Side-chain swaps in a nanobody against an ACB domain

The target is a eukaryotic ACB domain-containing protein: MPKTFEEAAAAIKDWNPTNQPSNDDKLTIYALYKQATVGDNNTPRPGMFDLTGKAKHDAWTAKKGLSQEDAKAAYVAEVERQMSVYQ

The starting binder is a nanobody, numbered sequentially along its chain: EVQLVESGGGLVRAGGSLRLSCAASLRLGPGYTLTMGWFRQDPGKEREFVAAIHLVLDITSYPDSVKGRFTISKDNARNAVYLQMNNLKPEDTAVYYCAVRLQNLLRDDSELYWGQGTQVTVSS

The two are predicted to dock like this:
Amino acid sequence: MPKTFEEAAAAIKDWNPTNQPSNDDKLTIYALYKQATVGDNNTPRPGMFDLTGKAKHDAWTAKKGLSQEDAKAAYVAEVERQMSVYQ
Amino acid sequence: EVQLVESGGGLVRAGGSLRLSCAASLRLGPGYTLTMGWFRQDPGKEREFVAAIHLVLDITSYPDSVKGRFTISKDNARNAVYLQMNNLKPEDTAVYYCAVRLQNLLRDDSELYWGQGTQVTVSS
């Protein structure tokens, strides 16, 4: 039974597996969420001390061109993949 | 609560070296990350960014004014970062402040903490 986008987002909020996802996997979830909810990233790149913000910005920018509808589907699939891999 | 313990400043001749240390005492919740680094400040001026390192992603950042001379590194076992300052110049004289930015990879939370400051004086 595939989750809806809203169900997947809610599931991520409380998800705390013993085996934590990799940083790349965390950034993928973030990037797909932003692409799904906002669309293409048109914000300026963060400054030199905001290194987390730079990583998040760059991950979101890499999703440019993916429609919001397609990003929602990709987000759901990625949430379900990560929840099956990380326990 | 975050506490920062800074050390390593002092007086050095031009061309010399100093190593600054900053250790952070904090507990991280799930998904939280740290960026640690230094800013410096001349009297009457705004703080200038000097160096940063992301403790989780292993990336670093430097302005052109210190590239090739300063190196930031981390020691996760000590929960600390170090700034190696080589080939120091009189214009590097400043109070150096350790800074810690607490952020989350999944959310937009951000908190910024500052150390007490460490004087570095570079004499001609």

All structures and binding outcomes here are computer predictions, not measurements.

1. The first mutant combines I59L in CDR2 with A99Y in CDR3, and computed binding goes down. The binder's Ile59 rests against target Leu51, which leucine only grazes. Tyr99 keeps alanine's contact with target Phe49 and adds a hydrogen bond to its backbone, but the binder's Thr35 and Ala52 lose touch with that residue. Polar contacts elsewhere are both gained and lost. Crowding around target Phe49 is plausible, although neither swap can be blamed alone. The starting design remains the running best.

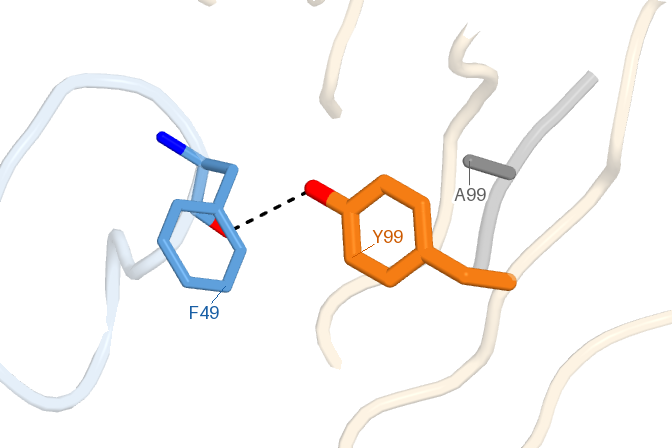
The A99Y swap beside target Phe49, with the old side chain in gray, the new one in orange and target residues in blue. Here and below, any dashes link polar atoms that lie close in one sampled model; the text follows the consensus of the predictions, so the two can differ.

2. R101L, in CDR3, is predicted to stabilize the complex. The binder's Arg101 lies against Phe49 in a target loop. Leucine keeps that contact and also meets target Asp50, while binder Leu112 loses its contact with the phenylalanine. Arginine forms no salt bridge here in the starting design, so a compact, uncharged side chain may be a better neighbor for the aromatic ring. This mutant becomes the running best.

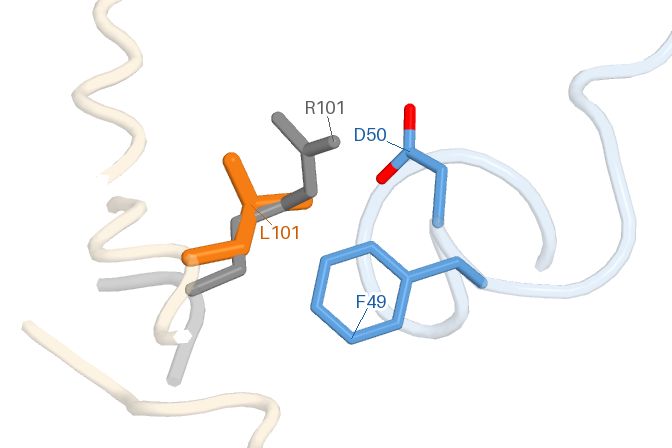
The R101L swap with target Phe49 and Asp50.

3. With I53V, in CDR2, computed binding is about unchanged. Both side chains only brush target Leu51, and the neighboring binder residue Ala52 loses its contact with that leucine. Position 53 seems too peripheral for one methyl group to matter. The swap is not kept.

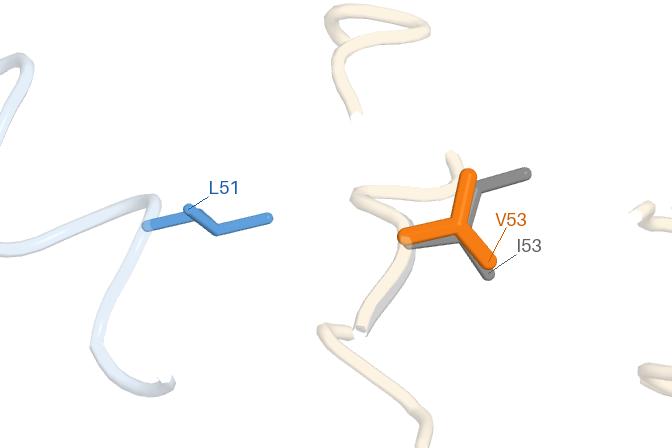
The I53V swap near target Leu51.

4. The CDR1 mutant T33W outperforms the running best in silico. The binder's threonine touches only target Thr52, whereas tryptophan also reaches the helical residues Asn23 and Leu27. In CDR3, Leu105 gives up target Asn23, and Leu106 gives up target Lys26 and Ile29. A more hydrophobic side chain next to target Leu27 plausibly outweighs these losses. Trp33 joins Leu101 in the running best.

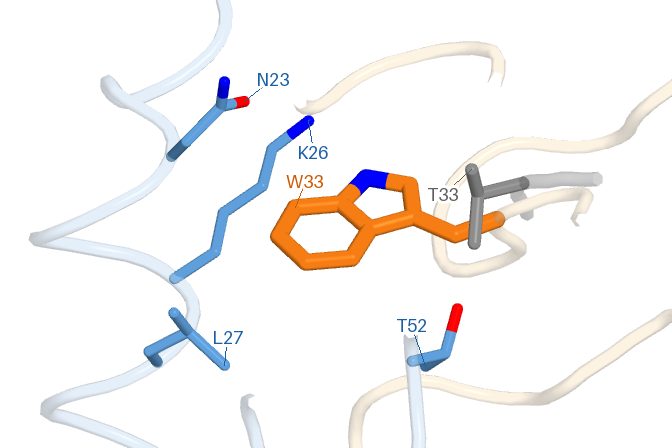
The T33W swap with target Asn23, Lys26, Leu27 and Thr52.

5. T35F, also in CDR1, sends computed binding sharply down. The binder's Thr35 fits against both Phe49 and Leu51 of the target. With phenylalanine, no reliable binding arrangement is predicted, so there are no new contacts to compare. The likely difficulty is space, since even a hydrophobic partner cannot welcome a ring where only a small side chain fits. Thr35 stays.

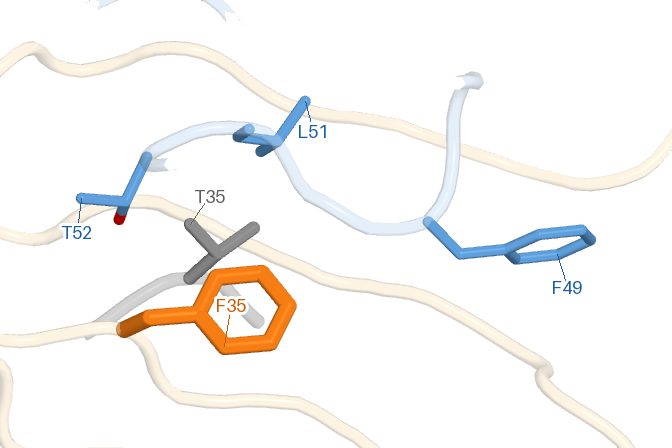
The T35F swap with target Phe49, Leu51 and Thr52.

6. The CDR2 swap H54Y is predicted to destabilize the complex severely. The binder's His54 lies against target Leu51 and Thr52 and forms a hydrogen bond with the latter. Tyrosine touches both but loses the bond. Binder Thr35 and Ala52 also lose target Leu51, and Trp33 loses target Leu27, although Leu105 gains contacts. Histidine appears to place a polar ring atom where the longer tyrosine cannot. The running best is unchanged.

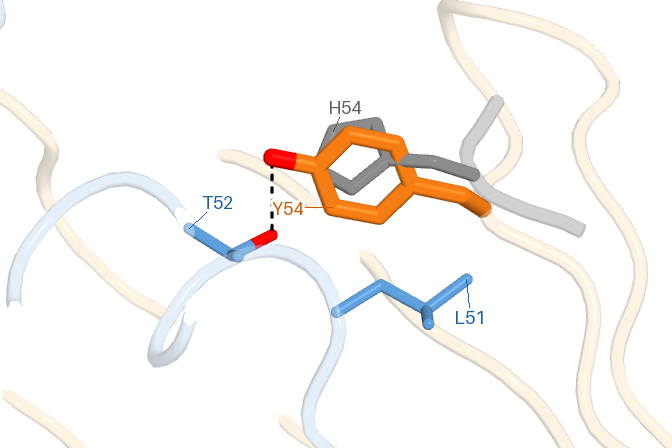
The H54Y swap with target Leu51 and Thr52.

7. V56Q, in CDR2, makes no real difference in silico. The binder's valine barely reaches target Asn23, while the glutamine forms a hydrogen bond to it through its backbone. That bond does not use the new side-chain amide and brings no evident benefit, perhaps because water competes well at the edge of an interface. Val56 is retained.

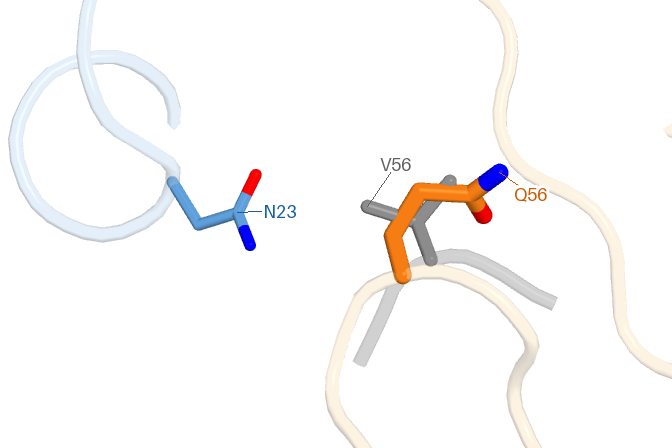
The V56Q swap near target Asn23.

8. H54T underperforms the running best in silico by a wide margin. Threonine at this CDR2 position still touches target Leu51 but loses both the packing and the hydrogen bond with target Thr52. A new bond from binder Thr35 to Thr52, and a contact from binder Ser61 to Leu51, do not compensate. A larger and a smaller replacement have now both lost histidine's bond, which suggests that its particular geometry matters. His54 stays.

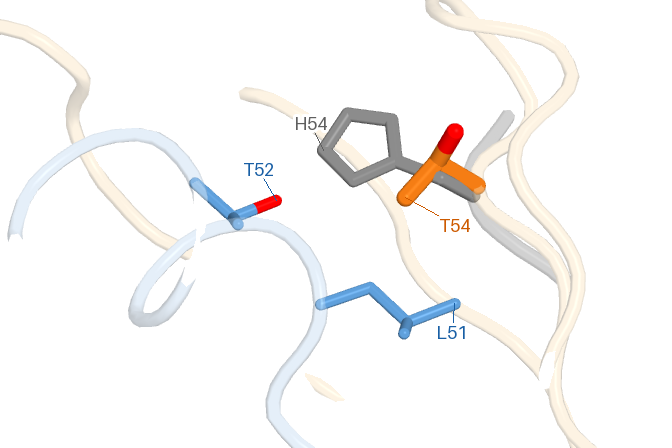
The H54T swap with target Leu51 and Thr52.

9. Computed binding holds steady with R107Q in CDR3. The binder's Arg107 forms a hydrogen bond to target Lys56 through its backbone, and glutamine does the same. A main-chain bond can survive a change of side chain, and the positive charge seems to contribute little here. The swap is not carried forward.

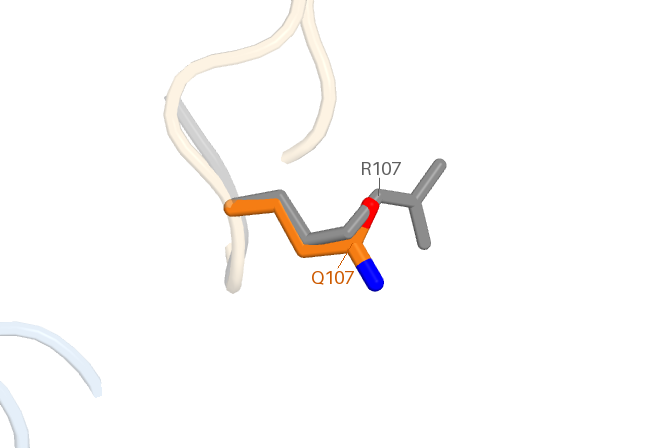
The R107Q swap, with no target residue close enough to be drawn.

10. The CDR2 mutant L57M is predicted to leave the complex about as stable as before. The binder's leucine contacts target Asn23, while the more flexible methionine contacts target Ala55 instead. This looks like an even trade of one modest contact for another, and the running best keeps Leu57.

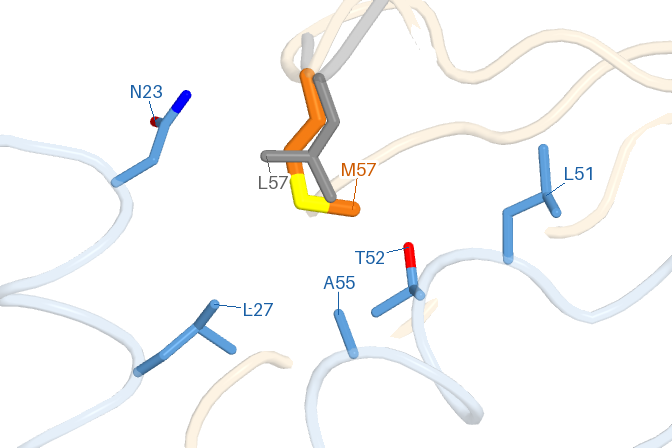
The L57M swap with target Asn23, Leu27, Leu51, Thr52 and Ala55.

11. When G31N in CDR1 is paired with Q103S in CDR3, computed binding goes up. The binder's Gly31 has no lasting contact, and asparagine only skims target Ile12 and Lys13. Ser103 still touches target Thr52 but gives up glutamine's hydrogen bonds to Asp50 and Thr52. Farther along CDR3, Arg107 gains packing and a hydrogen bond with target Tyr33, while Asp108 meets target Tyr30 and loses its salt bridge to Lys56. The loop may settle better against these helical tyrosines, but the credit cannot be divided between the swaps. Both enter the running best.

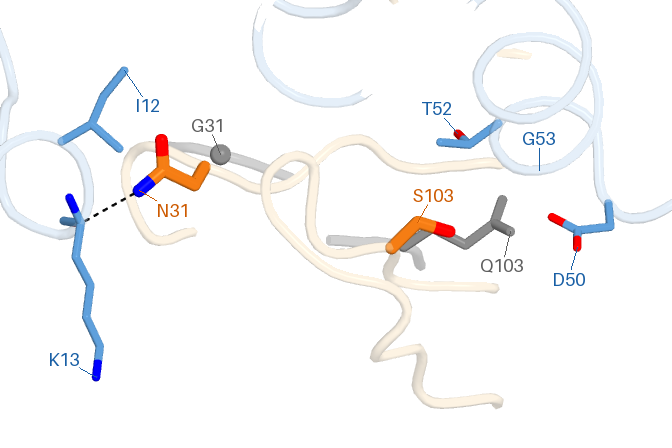
The Q103S and G31N swaps with target Ile12, Lys13, Asp50, Thr52 and Gly53.

12. W33V, in CDR1, performs about as well as the running best in silico. The binder's tryptophan now covers target Asn23, Lys26 and Leu27, whereas valine just grazes Thr52. Binder Asn31 gains a hydrogen bond to target Lys26, Leu106 shifts from target Ile12 to Lys26 and Ile29, and Arg107 loses target Tyr33. These rearrangements may offset the missing ring, so bulk is apparently not essential at position 33. Trp33 is nevertheless kept.

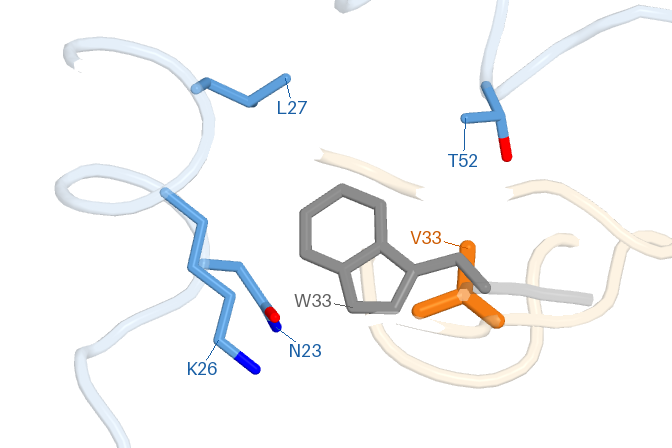
The W33V swap with target Asn23, Lys26, Leu27 and Thr52.

13. W33S is predicted to destabilize the complex. Serine gives up tryptophan's contacts with target Asn23, Lys26 and Leu27 and forms a hydrogen bond to target Thr52. The changes elsewhere match those seen with valine, so they do not explain the different result. Since serine and the original threonine each fall behind tryptophan while valine keeps pace, this CDR1 position seems to prefer hydrophobic character to a small hydroxyl-bearing side chain. Trp33 stays.

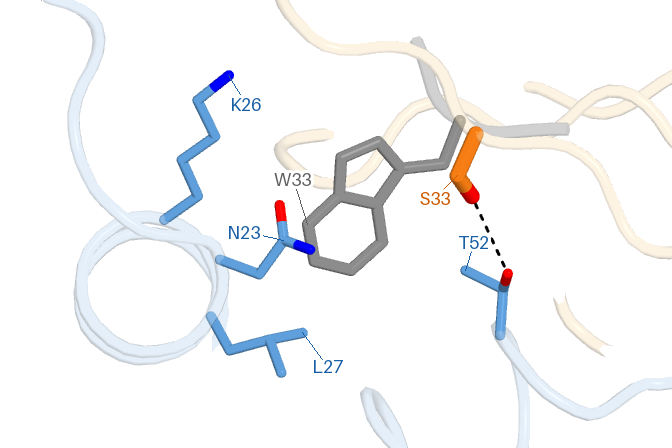
The W33S swap with target Asn23, Lys26, Leu27 and Thr52.

14. A mutant carrying L101Y and R107K, both in CDR3, underperforms in silico. The binder's Tyr101 touches target Phe49 and Asp50, just as leucine does. Lys107 preserves the backbone bond to target Lys56 but loses arginine's contacts with target Tyr33, and binder Asp108 loses target Tyr30. Tyrosine may fit position 101 less well than the compact leucine, but the contacts do not show this, and the two swaps are not separated. Neither is kept.

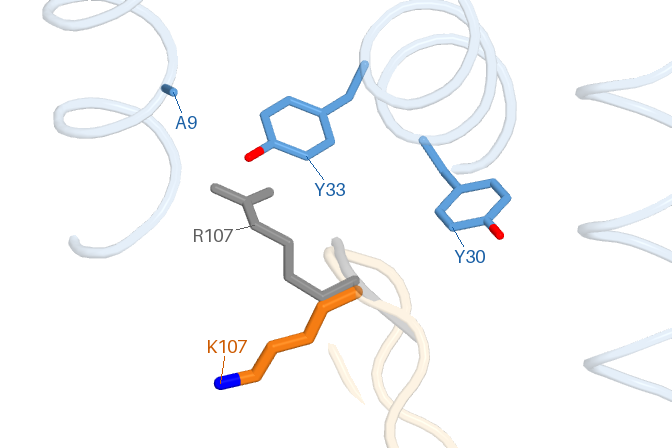
The R107K swap with target Ala9, Tyr30 and Tyr33.

15. A99V, in CDR3, leaves computed binding essentially level. Alanine and valine both sit against target Phe49, and no other contact changes. There appears to be room for two more methyl groups, but no reward for adding them. The running best retains Ala99.

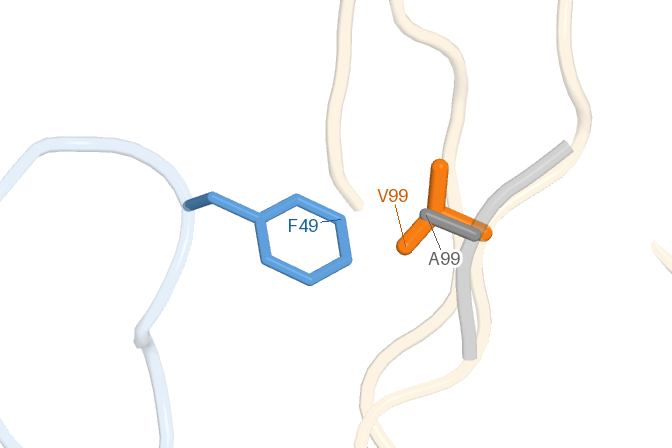
The A99V swap beside target Phe49.

16. The CDR3 swap R107V is predicted neither to stabilize nor to destabilize the complex appreciably. Valine keeps the backbone bond to target Lys56 and loses the contacts with target Tyr33, while binder Asp108 regains its salt bridge to Lys56. The bridge may compensate, but the tyrosine contacts seem dispensable, which makes their loss alone an unlikely explanation for mutant 14. Arg107 stays.

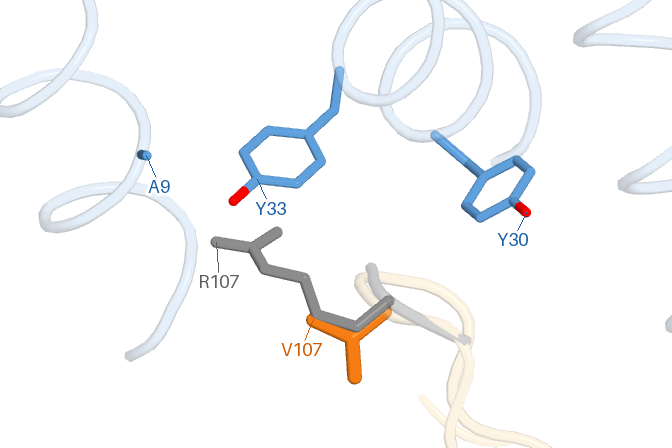
The R107V swap with target Ala9, Tyr30 and Tyr33.

The best design overall is mutant 11, which carries G31N, T33W, R101L and Q103S. Its computed binding is far above that of the starting nanobody, and its interface is predicted with confidence. Its sequence is: EVQLVESGGGLVRAGGSLRLSCAASLRLGPNYWLTMGWFRQDPGKEREFVAAIHLVLDITSYPDSVKGRFTISKDNARNAVYLQMNNLKPEDTAVYYCAVLLSNLLRDDSELYWGQGTQVTVSS

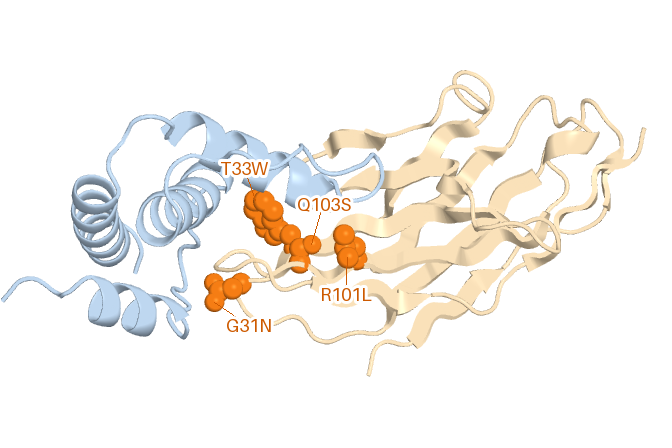
The whole final complex, with the target in pale blue, the binder in pale orange and the side chains that differ from the start as orange spheres.

The predictions favor a binder that fits closely around the target's Met48, Phe49, Leu51 and Thr52. Target Phe49 is enclosed by the binder's framework residues Phe39 and Phe49, together with Thr35, Ala52, Ala99, Leu101 and Leu112. This site favors a small residue at binder position 35, alanine or valine at 99, and leucine over arginine at 101. Binder Ile59 adds packing against target Leu51, and Ser61 bonds to the backbone of target Met48. Target Thr52 is best served by histidine at binder position 54, which provides both packing and a hydrogen bond.

Toward the target's helices, the predictions favor a hydrophobic residue at binder position 33, where tryptophan covers target Asn23, Lys26 and Leu27 and valine does about as well. Asn31 and Ser103 are supported only as a pair. CDR3 holds target Lys56 through backbone bonds from positions 104 and 107, and in the final model Asp108 bonds to target Tyr30 and forms a salt bridge with Lys34. Positions 53, 56, 57 and 107 tolerate the single swaps tried. The main things to avoid are a bulky ring at 35, the replacement of His54 and a small polar residue at 33, along with the pairs I59L with A99Y and L101Y with R107K.